# A helical minibinder against a gene transfer agent protein

The target is a gene transfer agent protein from Alphaproteobacteria, or possibly one domain of it.

Target sequence: MNEHVAFFGDGERTFALTPDLIIELERKTGAGIGSLCLRFPEGNFRHAELVEIIRLSLIGGGTTPKEAAALADTYAAKRPLTEPFPIAVAVLQAVWSGTPAPTTEGQALPNG

Starting binder sequence: GPMTRAQRSTQNTARTMMRYAEEFTALLESGDFTDSELESARELLVMAERFRKLLVLEGFSEADRREYADVLRRLREAIERAEAAR

In silico complex, binder last:
Amino acid sequence: MNEHVAFFGDGERTFALTPDLIIELERKTGAGIGSLCLRFPEGNFRHAELVEIIRLSLIGGGTTPKEAAALADTYAAKRPLTEPFPIAVAVLQAVWSGTPAPTTEGQALPNG
Amino acid sequence: GPMTRAQRSTQNTARTMMRYAEEFTALLESGDFTDSELESARELLVMAERFRKLLVLEGFSEADRREYADVLRRLREAIERAEAAR
Repeated sequence: MNEHVAFFGDGERTFALTPDLIIELERKTGAGIGSLCLRFPEGNFRHAELVEIIRLSLIGGGTTPKEAAALADTYAAKRPLTEPFPIAVAVLQAVWSGTPAPTTEGQALPNG
Repeated sequence: GPMTRAQRSTQNTARTMMRYAEEFTALLESGDFTDSELESARELLVMAERFRKLLVLEGFSEADRREYADVLRRLREAIERAEAAR
């Protein structure tokens, strides 16, 4: 699962967009996920797109829908954009390019 | 002094971008990567370069900005070598 952990609001929160949540994001914003991933880092986005990325990714990270809506309203929609924007970029980056797999790399015994 | 919420948010994402860039660099230098992985590395570089401006706007030190830039430069060089080898 492509997750991002960040301090948001009053504590650490996990953010993730599952495939179903990506589909919901596209429905709510009217924008394709590829467009969002390419546009956001340049500062080219609508306010509603930013807030929805935060809200839905909180849900994907395990926050209940009711709490995610309250957090996104309080700490993304009503805050200076520079606070939630880096989180949205990290979430979209994980979706777009993936995270390098954190493989344990099978622990090989020393060659004897 | 304590970092603002915006600075903390920016630092966290910058560290994430740098970690991924270093991991992609190692992958590309190993020589054992797919076309898809090379494309992922290119796209991470584009996103991380675009994010770089926020370090300036949020007042991060020259040393912090240089560290971030150096990590991205190494990834760019690894991508160029990987592309040249194809």

The site is largely helical. It comprises the target's stretch from Thr82 to Ser97 and a neighbouring patch around Pro41 and Glu42, bordered by a strand from His4 to Phe7 and a loop bearing Thr99 and Pro100. The binder covers it with two helices: helix 1 reaches the strand and the loop, while helix 2 reaches Pro41 and Trp96.

All structures here are computed, and every statement about binding rests on a prediction, not a measurement. Each mutant is made from the working design, the best sequence so far, and compared with it.

## The central patch and its flanks

The first change is F51V, in helix 2 of the binder, where Phe51 lies against target Pro86 and Val89. The mutant is predicted to bind far worse. It cannot be placed reliably on the target, so its contacts are unknown. Valine is hydrophobic too, but is probably too short to cover the surface that the ring reaches.

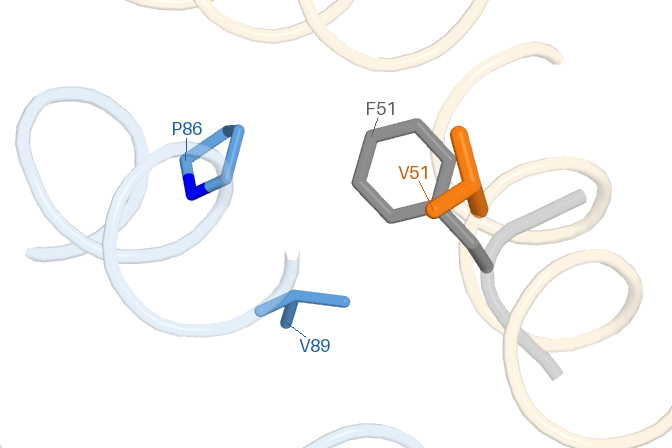
F51V is laid onto the earlier design's pose, with the old side chain in gray, the new one in orange, and target Pro86 and Val89 in blue. In every panel, a dashed line is a polar contact in that particular model; the text goes by what most predictions agree on, which may be fewer bonds.

One turn away, binder Met47 touches target Pro41, Leu92, Gln93 and Trp96. With M47F, the design is predicted to bind better, and this becomes the working design. Phe47 keeps those partners and adds target Cys37 and Val89, which suggests that a broad, rigid ring fills this mostly nonpolar hollow more completely than methionine does.

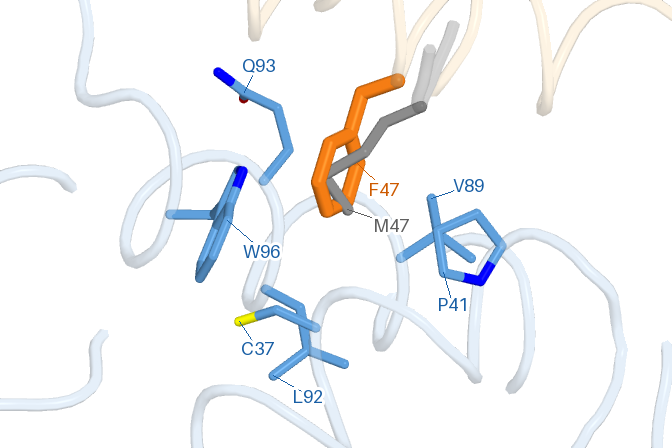
M47F is shown among target Cys37, Pro41, Val89, Leu92, Gln93 and Trp96.

A6Y replaces a helix 1 alanine that rests on target Thr82 and Glu83. Predicted binding is much worse, and no dependable arrangement of the complex emerges. A likely explanation is that the helix passes too close to the target here to accommodate a ring.

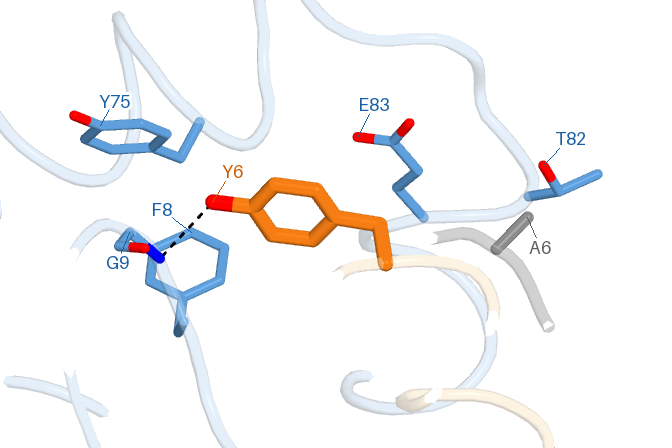
A6Y appears with target Phe8, Gly9, Tyr75, Thr82 and Glu83.

Next door, binder Arg5 leans on target Glu83 while sitting near the like charge of target Arg79. The R5G mutant is predicted to bind worse. Glycine only grazes Glu83, so any relief from repulsion seems to be outweighed by lost contact or a more flexible helix.

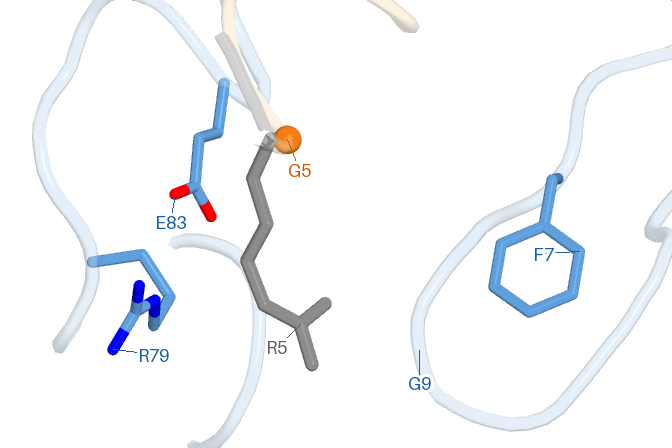
R5G is drawn beside target Phe7, Gly9, Arg79 and Glu83.

At the other end of helix 1, F24W enlarges a ring that meets target Pro100. This mutant is predicted to bind far better, and Trp24 joins Phe47 in the working design. Its partner is still Pro100, so no new contact explains the gain. Proline stacks well against aromatic faces, and the wider indole may simply cover it better.

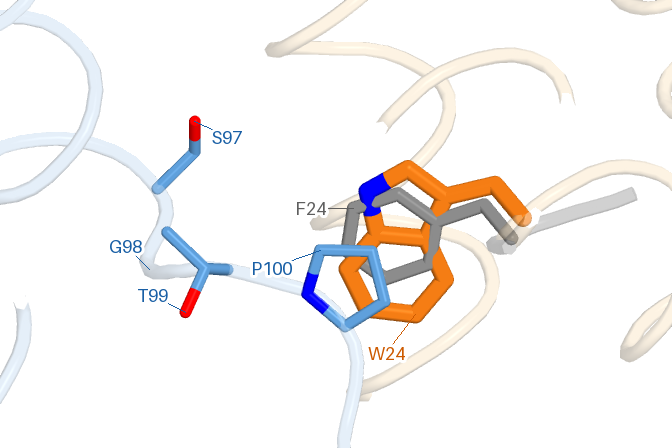
F24W is shown by target Ser97, Gly98, Thr99 and Pro100.

## Helix 1 at target Pro86 and Pro100

Binder Ser9 hydrogen-bonds to the backbone of target Glu83 and nestles against that residue and Pro86. The change S9P makes predicted binding far worse. Pro9 touches both residues but lacks the hydrogen bond, and binder Arg5 and Ala6 lose their contacts with target Glu83 and Thr82, respectively. Proline, having no backbone NH, probably distorts this part of the helix as well.

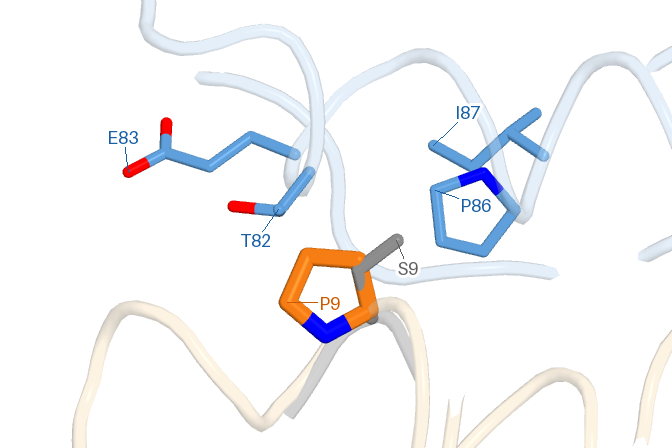
S9P is seen against target Thr82, Glu83, Pro86 and Ile87.

S9A removes just the hydroxyl from the same serine beside target Glu83 and Pro86. The mutant is predicted to bind worse. Ala9 retains only Pro86, although binder Ala6 picks up a contact with Glu83. Since alanine suits a helix well, the missing hydrogen bond is the likeliest cause.

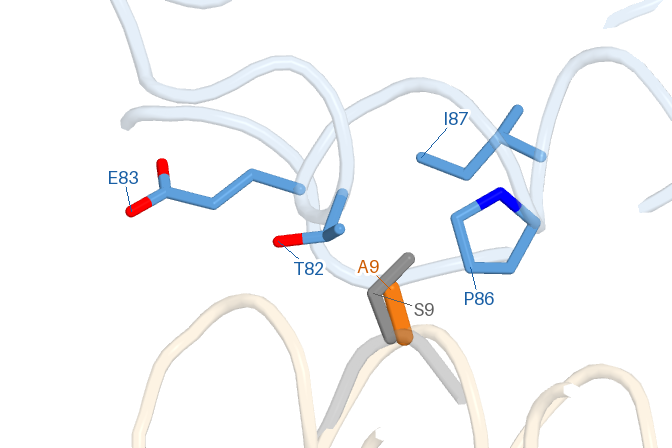
S9A is shown with target Thr82, Glu83, Pro86 and Ile87.

W24E exchanges the binder's indole on target Pro100 for a carboxylate. The prediction is for much worse binding. Glu24 still reaches Pro100, but a charged side chain presumably makes a poor substitute for a flat aromatic face. Binder Glu43 also parts from target Ser97.

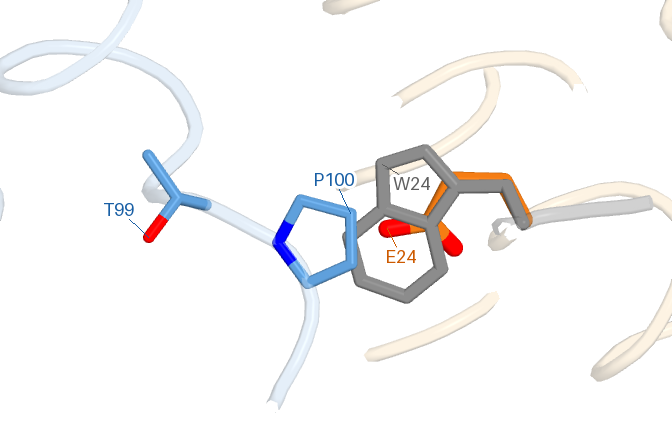
W24E appears beside target Thr99 and Pro100.

## Target Glu42 and the neighbouring helix

In helix 2, binder Arg50 lies along target Pro41 and Glu42 and forms a salt bridge with the latter. R50G is predicted to bind far worse. Glycine scarcely meets Pro41, the salt bridge is gone, and binder Glu43 again loses target Ser97. Charge, packing and helix stability could all contribute, and this mutant cannot separate them.

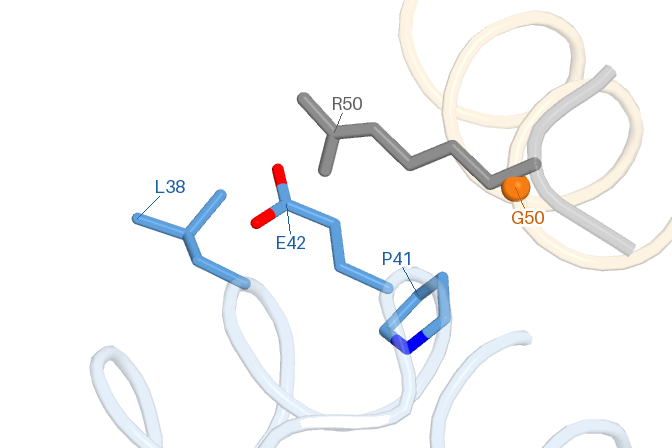
R50G is drawn with target Leu38, Pro41 and Glu42.

S9I puts a branched hydrophobic residue in place of the binder serine bonded to target Glu83. Binding is predicted to be far worse. Ile9 touches target Glu83, Pro86 and Ile87, and binder Glu58 gains a hydrogen bond to target Thr82. However, the serine's bond disappears, as do the contacts of binder Asn12 with target Ala6 and binder Glu43 with target Ser97. The added bulk may be shifting the binder on the site.

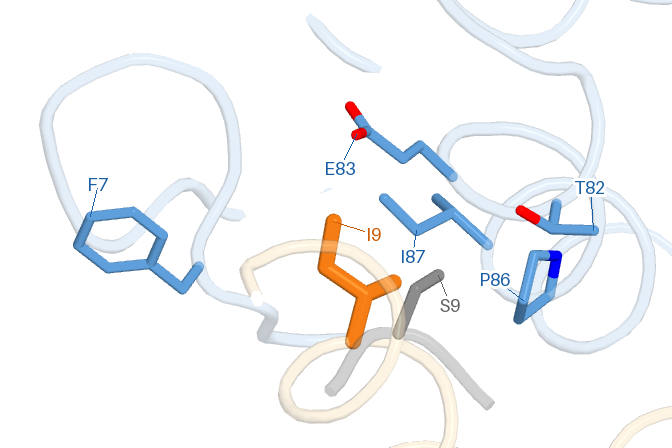
S9I is shown among target Phe7, Thr82, Glu83, Pro86 and Ile87.

Midway along helix 1, Met17 contacts target Gln93. M17Q, a polar replacement of similar length, is predicted to bind worse. Gln17 keeps that contact, but the binder rearranges along the target strand: Asn12 loses its hydrogen bonds to target His4 and Val5, while binder Thr13 and Thr16 bond to His4 instead. An amide may be less suited than methionine to the surroundings of target Val89 and Ala90.

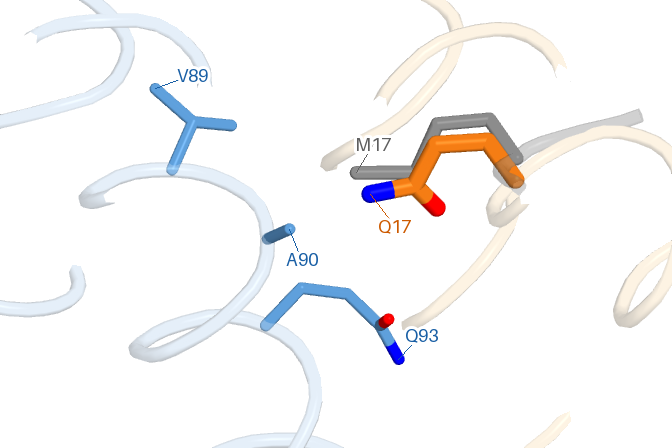
M17Q is seen with target Val89, Ala90 and Gln93.

L54Y alters a helix 2 leucine that sits on target Phe85 and Pro86. The mutant is predicted to bind better, and Tyr54 is carried forward. It gives up Pro86 but stays against Phe85, and it hydrogen-bonds to the backbone of target Pro41 and Gly43. Tyrosine appears to suit this boundary by offering a ring to the nonpolar surface and a hydroxyl to the backbone beyond.

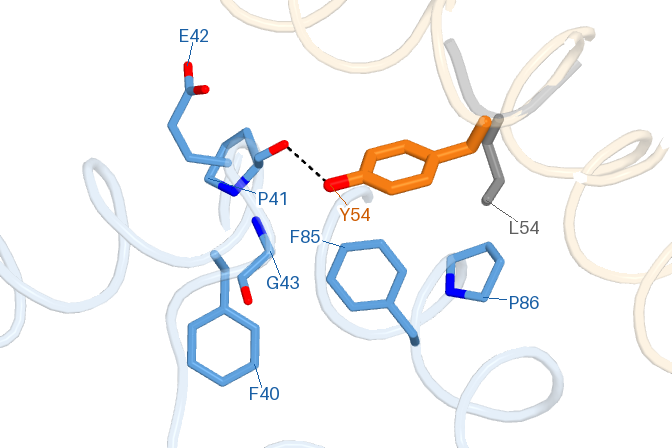
L54Y is shown with target Phe40, Pro41, Glu42, Gly43, Phe85 and Pro86.

R50I replaces the binder arginine that covers target Pro41 and pairs with Glu42. Predicted binding is worse. Ile50 touches both residues but cannot form the salt bridge, which suggests that the charge matters in addition to the packing. Binder Asn12 also loses its bonds to the target strand, so the cause may not be wholly local.

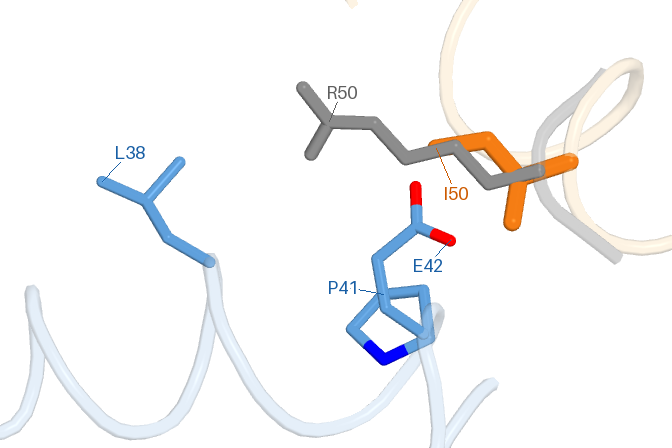
R50I appears next to target Leu38, Pro41 and Glu42.

## A binder loop and the start of helix 1

Binder Asp32 lies in a loop and has no consistent contact with the target. With its charge reversed by D32R, the design is predicted to bind worse. Arg32 finds no steady partner either, so local contacts do not explain the result. Farther away, binder Asn12 loses its hydrogen bonds to the strand, while binder Thr16 and Tyr20 gain bonds to target His4 and Glu3, respectively.

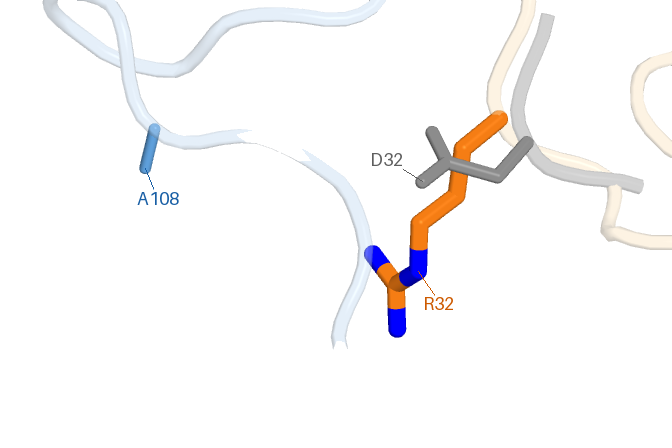
D32R is drawn with target Ala108.

A6R lengthens the binder alanine that, in the working design, touches target Thr82. This mutant is predicted to bind much worse, even though Arg6 hydrogen-bonds to Thr82 and also reaches target Glu83. Those contacts do not account for the loss, but taken with A6Y the result suggests that there is little room at this position.

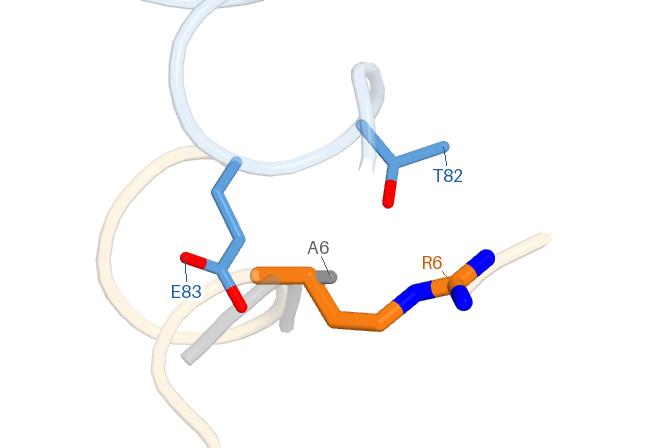
A6R is shown against target Thr82 and Glu83.

S9F introduces a ring where binder Ser9 meets target Glu83 and Pro86. Far worse binding is predicted. Phe9 adds target Ile87 to its neighbours but forfeits the backbone hydrogen bond, and binder Asn12 comes away from target Ala6. Alanine, proline, isoleucine and phenylalanine together point to a need for both small size and a hydroxyl.

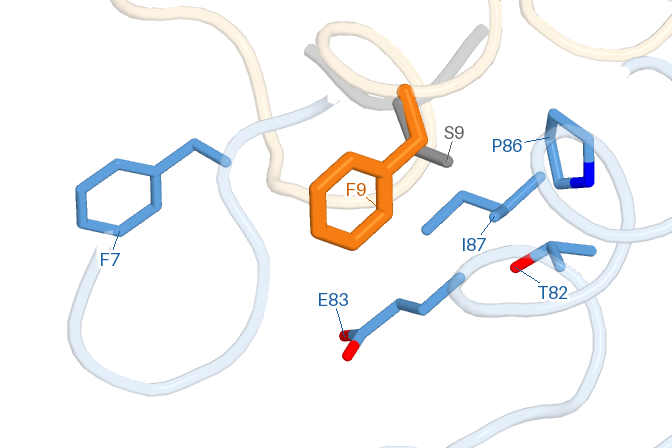
S9F is seen among target Phe7, Thr82, Glu83, Pro86 and Ile87.

## Around target Gln93

In the working design, binder Phe47 is surrounded by target Cys37, Pro41, Leu92, Gln93 and Trp96. F47R is predicted to bind far worse, and the modelled complex is too uncertain for its contacts to be read. Burying a charge in this largely hydrophobic hollow is probably costly.

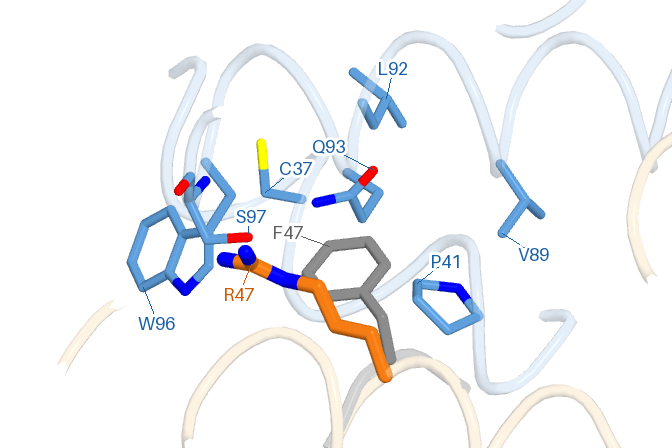
F47R is laid onto the earlier design's pose, with target Cys37, Pro41, Val89, Leu92, Gln93 and Trp96.

M17F places a ring where the binder's methionine touches target Gln93. The mutant is predicted to bind better and becomes the working design. Phe17 extends the contact to target Val89 and Ala90. Elsewhere, binder Arg5 bonds to the backbone of target Gly9, and binder Tyr54 settles against target Pro41. Together with M17Q, this suggests that the position rewards nonpolar coverage of the target helix.

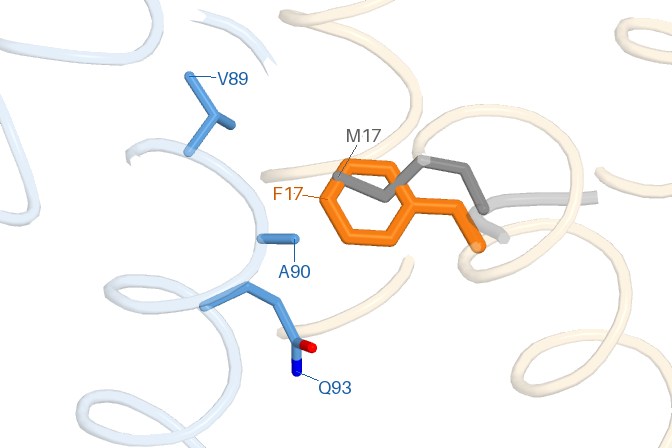
M17F appears with target Val89, Ala90 and Gln93.

One turn along, binder Tyr20 lies against target Gln93, Thr99 and Pro100. The change Y20W leaves predicted binding worse. Trp20 keeps these partners, adds target Asn2 and Ala94, and hydrogen-bonds to the backbone of target Met1. Meanwhile, binder Asn12 trades its bonds to target His4 and Val5 for one to Phe7, and binder Thr16 leaves His4. The larger ring may disturb the fit along the strand by more than its new contacts repay.

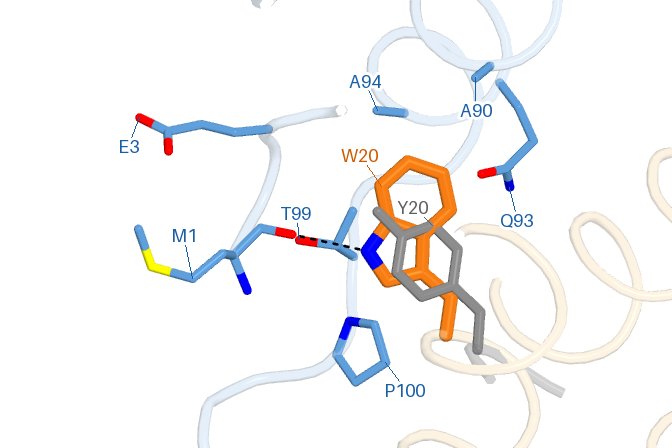
Y20W is shown with target Met1, Glu3, Ala90, Gln93, Ala94, Thr99 and Pro100.

## The whole interface

The best design of the series carries M17F, F24W, M47F and L54Y, and is predicted to bind far better than the starting binder.

Its sequence: GPMTRAQRSTQNTARTFMRYAEEWTALLESGDFTDSELESARELLVFAERFRKYLVLEGFSEADRREYADVLRRLREAIERAEAAR

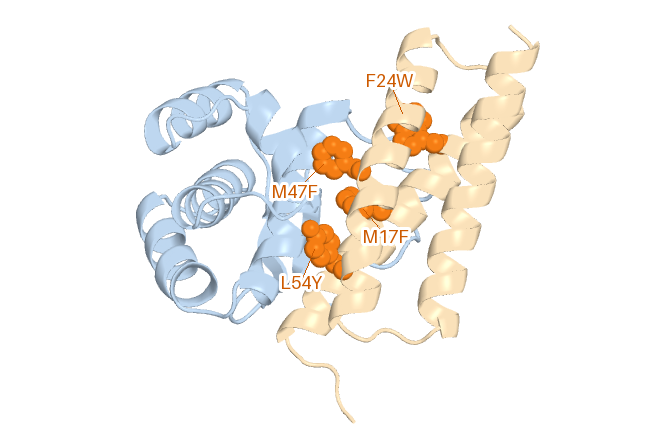
The whole complex is shown with the target in pale blue, the binder in pale orange, and the side chains that differ from the start as orange spheres.

The predictions favor aromatic side chains over the target's nonpolar surfaces. Binder Phe47 occupies the hollow between target Pro41 and Trp96, binder Phe17 and Phe51 cover the target helix around Val89, and binder Trp24 lies on target Thr99 and Pro100. Around these, they favor specific polar partners: binder Tyr54 for the backbone of target Pro41 and Gly43, binder Arg50 for the charge of target Glu42, and binder Ser9 for the backbone of target Glu83. The binder also fares better keeping arginine at position 5, alanine at 6 and tyrosine at 20.

The same predictions argue against bulk at binder positions 6 and 9, proline at 9, glycine at 5 or 50, a short side chain at 51, and polar or charged replacements at 17, 24 and 47. Touching more of the target is not enough: a larger side chain is favored where it appears to match the surface and leave the neighbouring hydrogen bonds intact.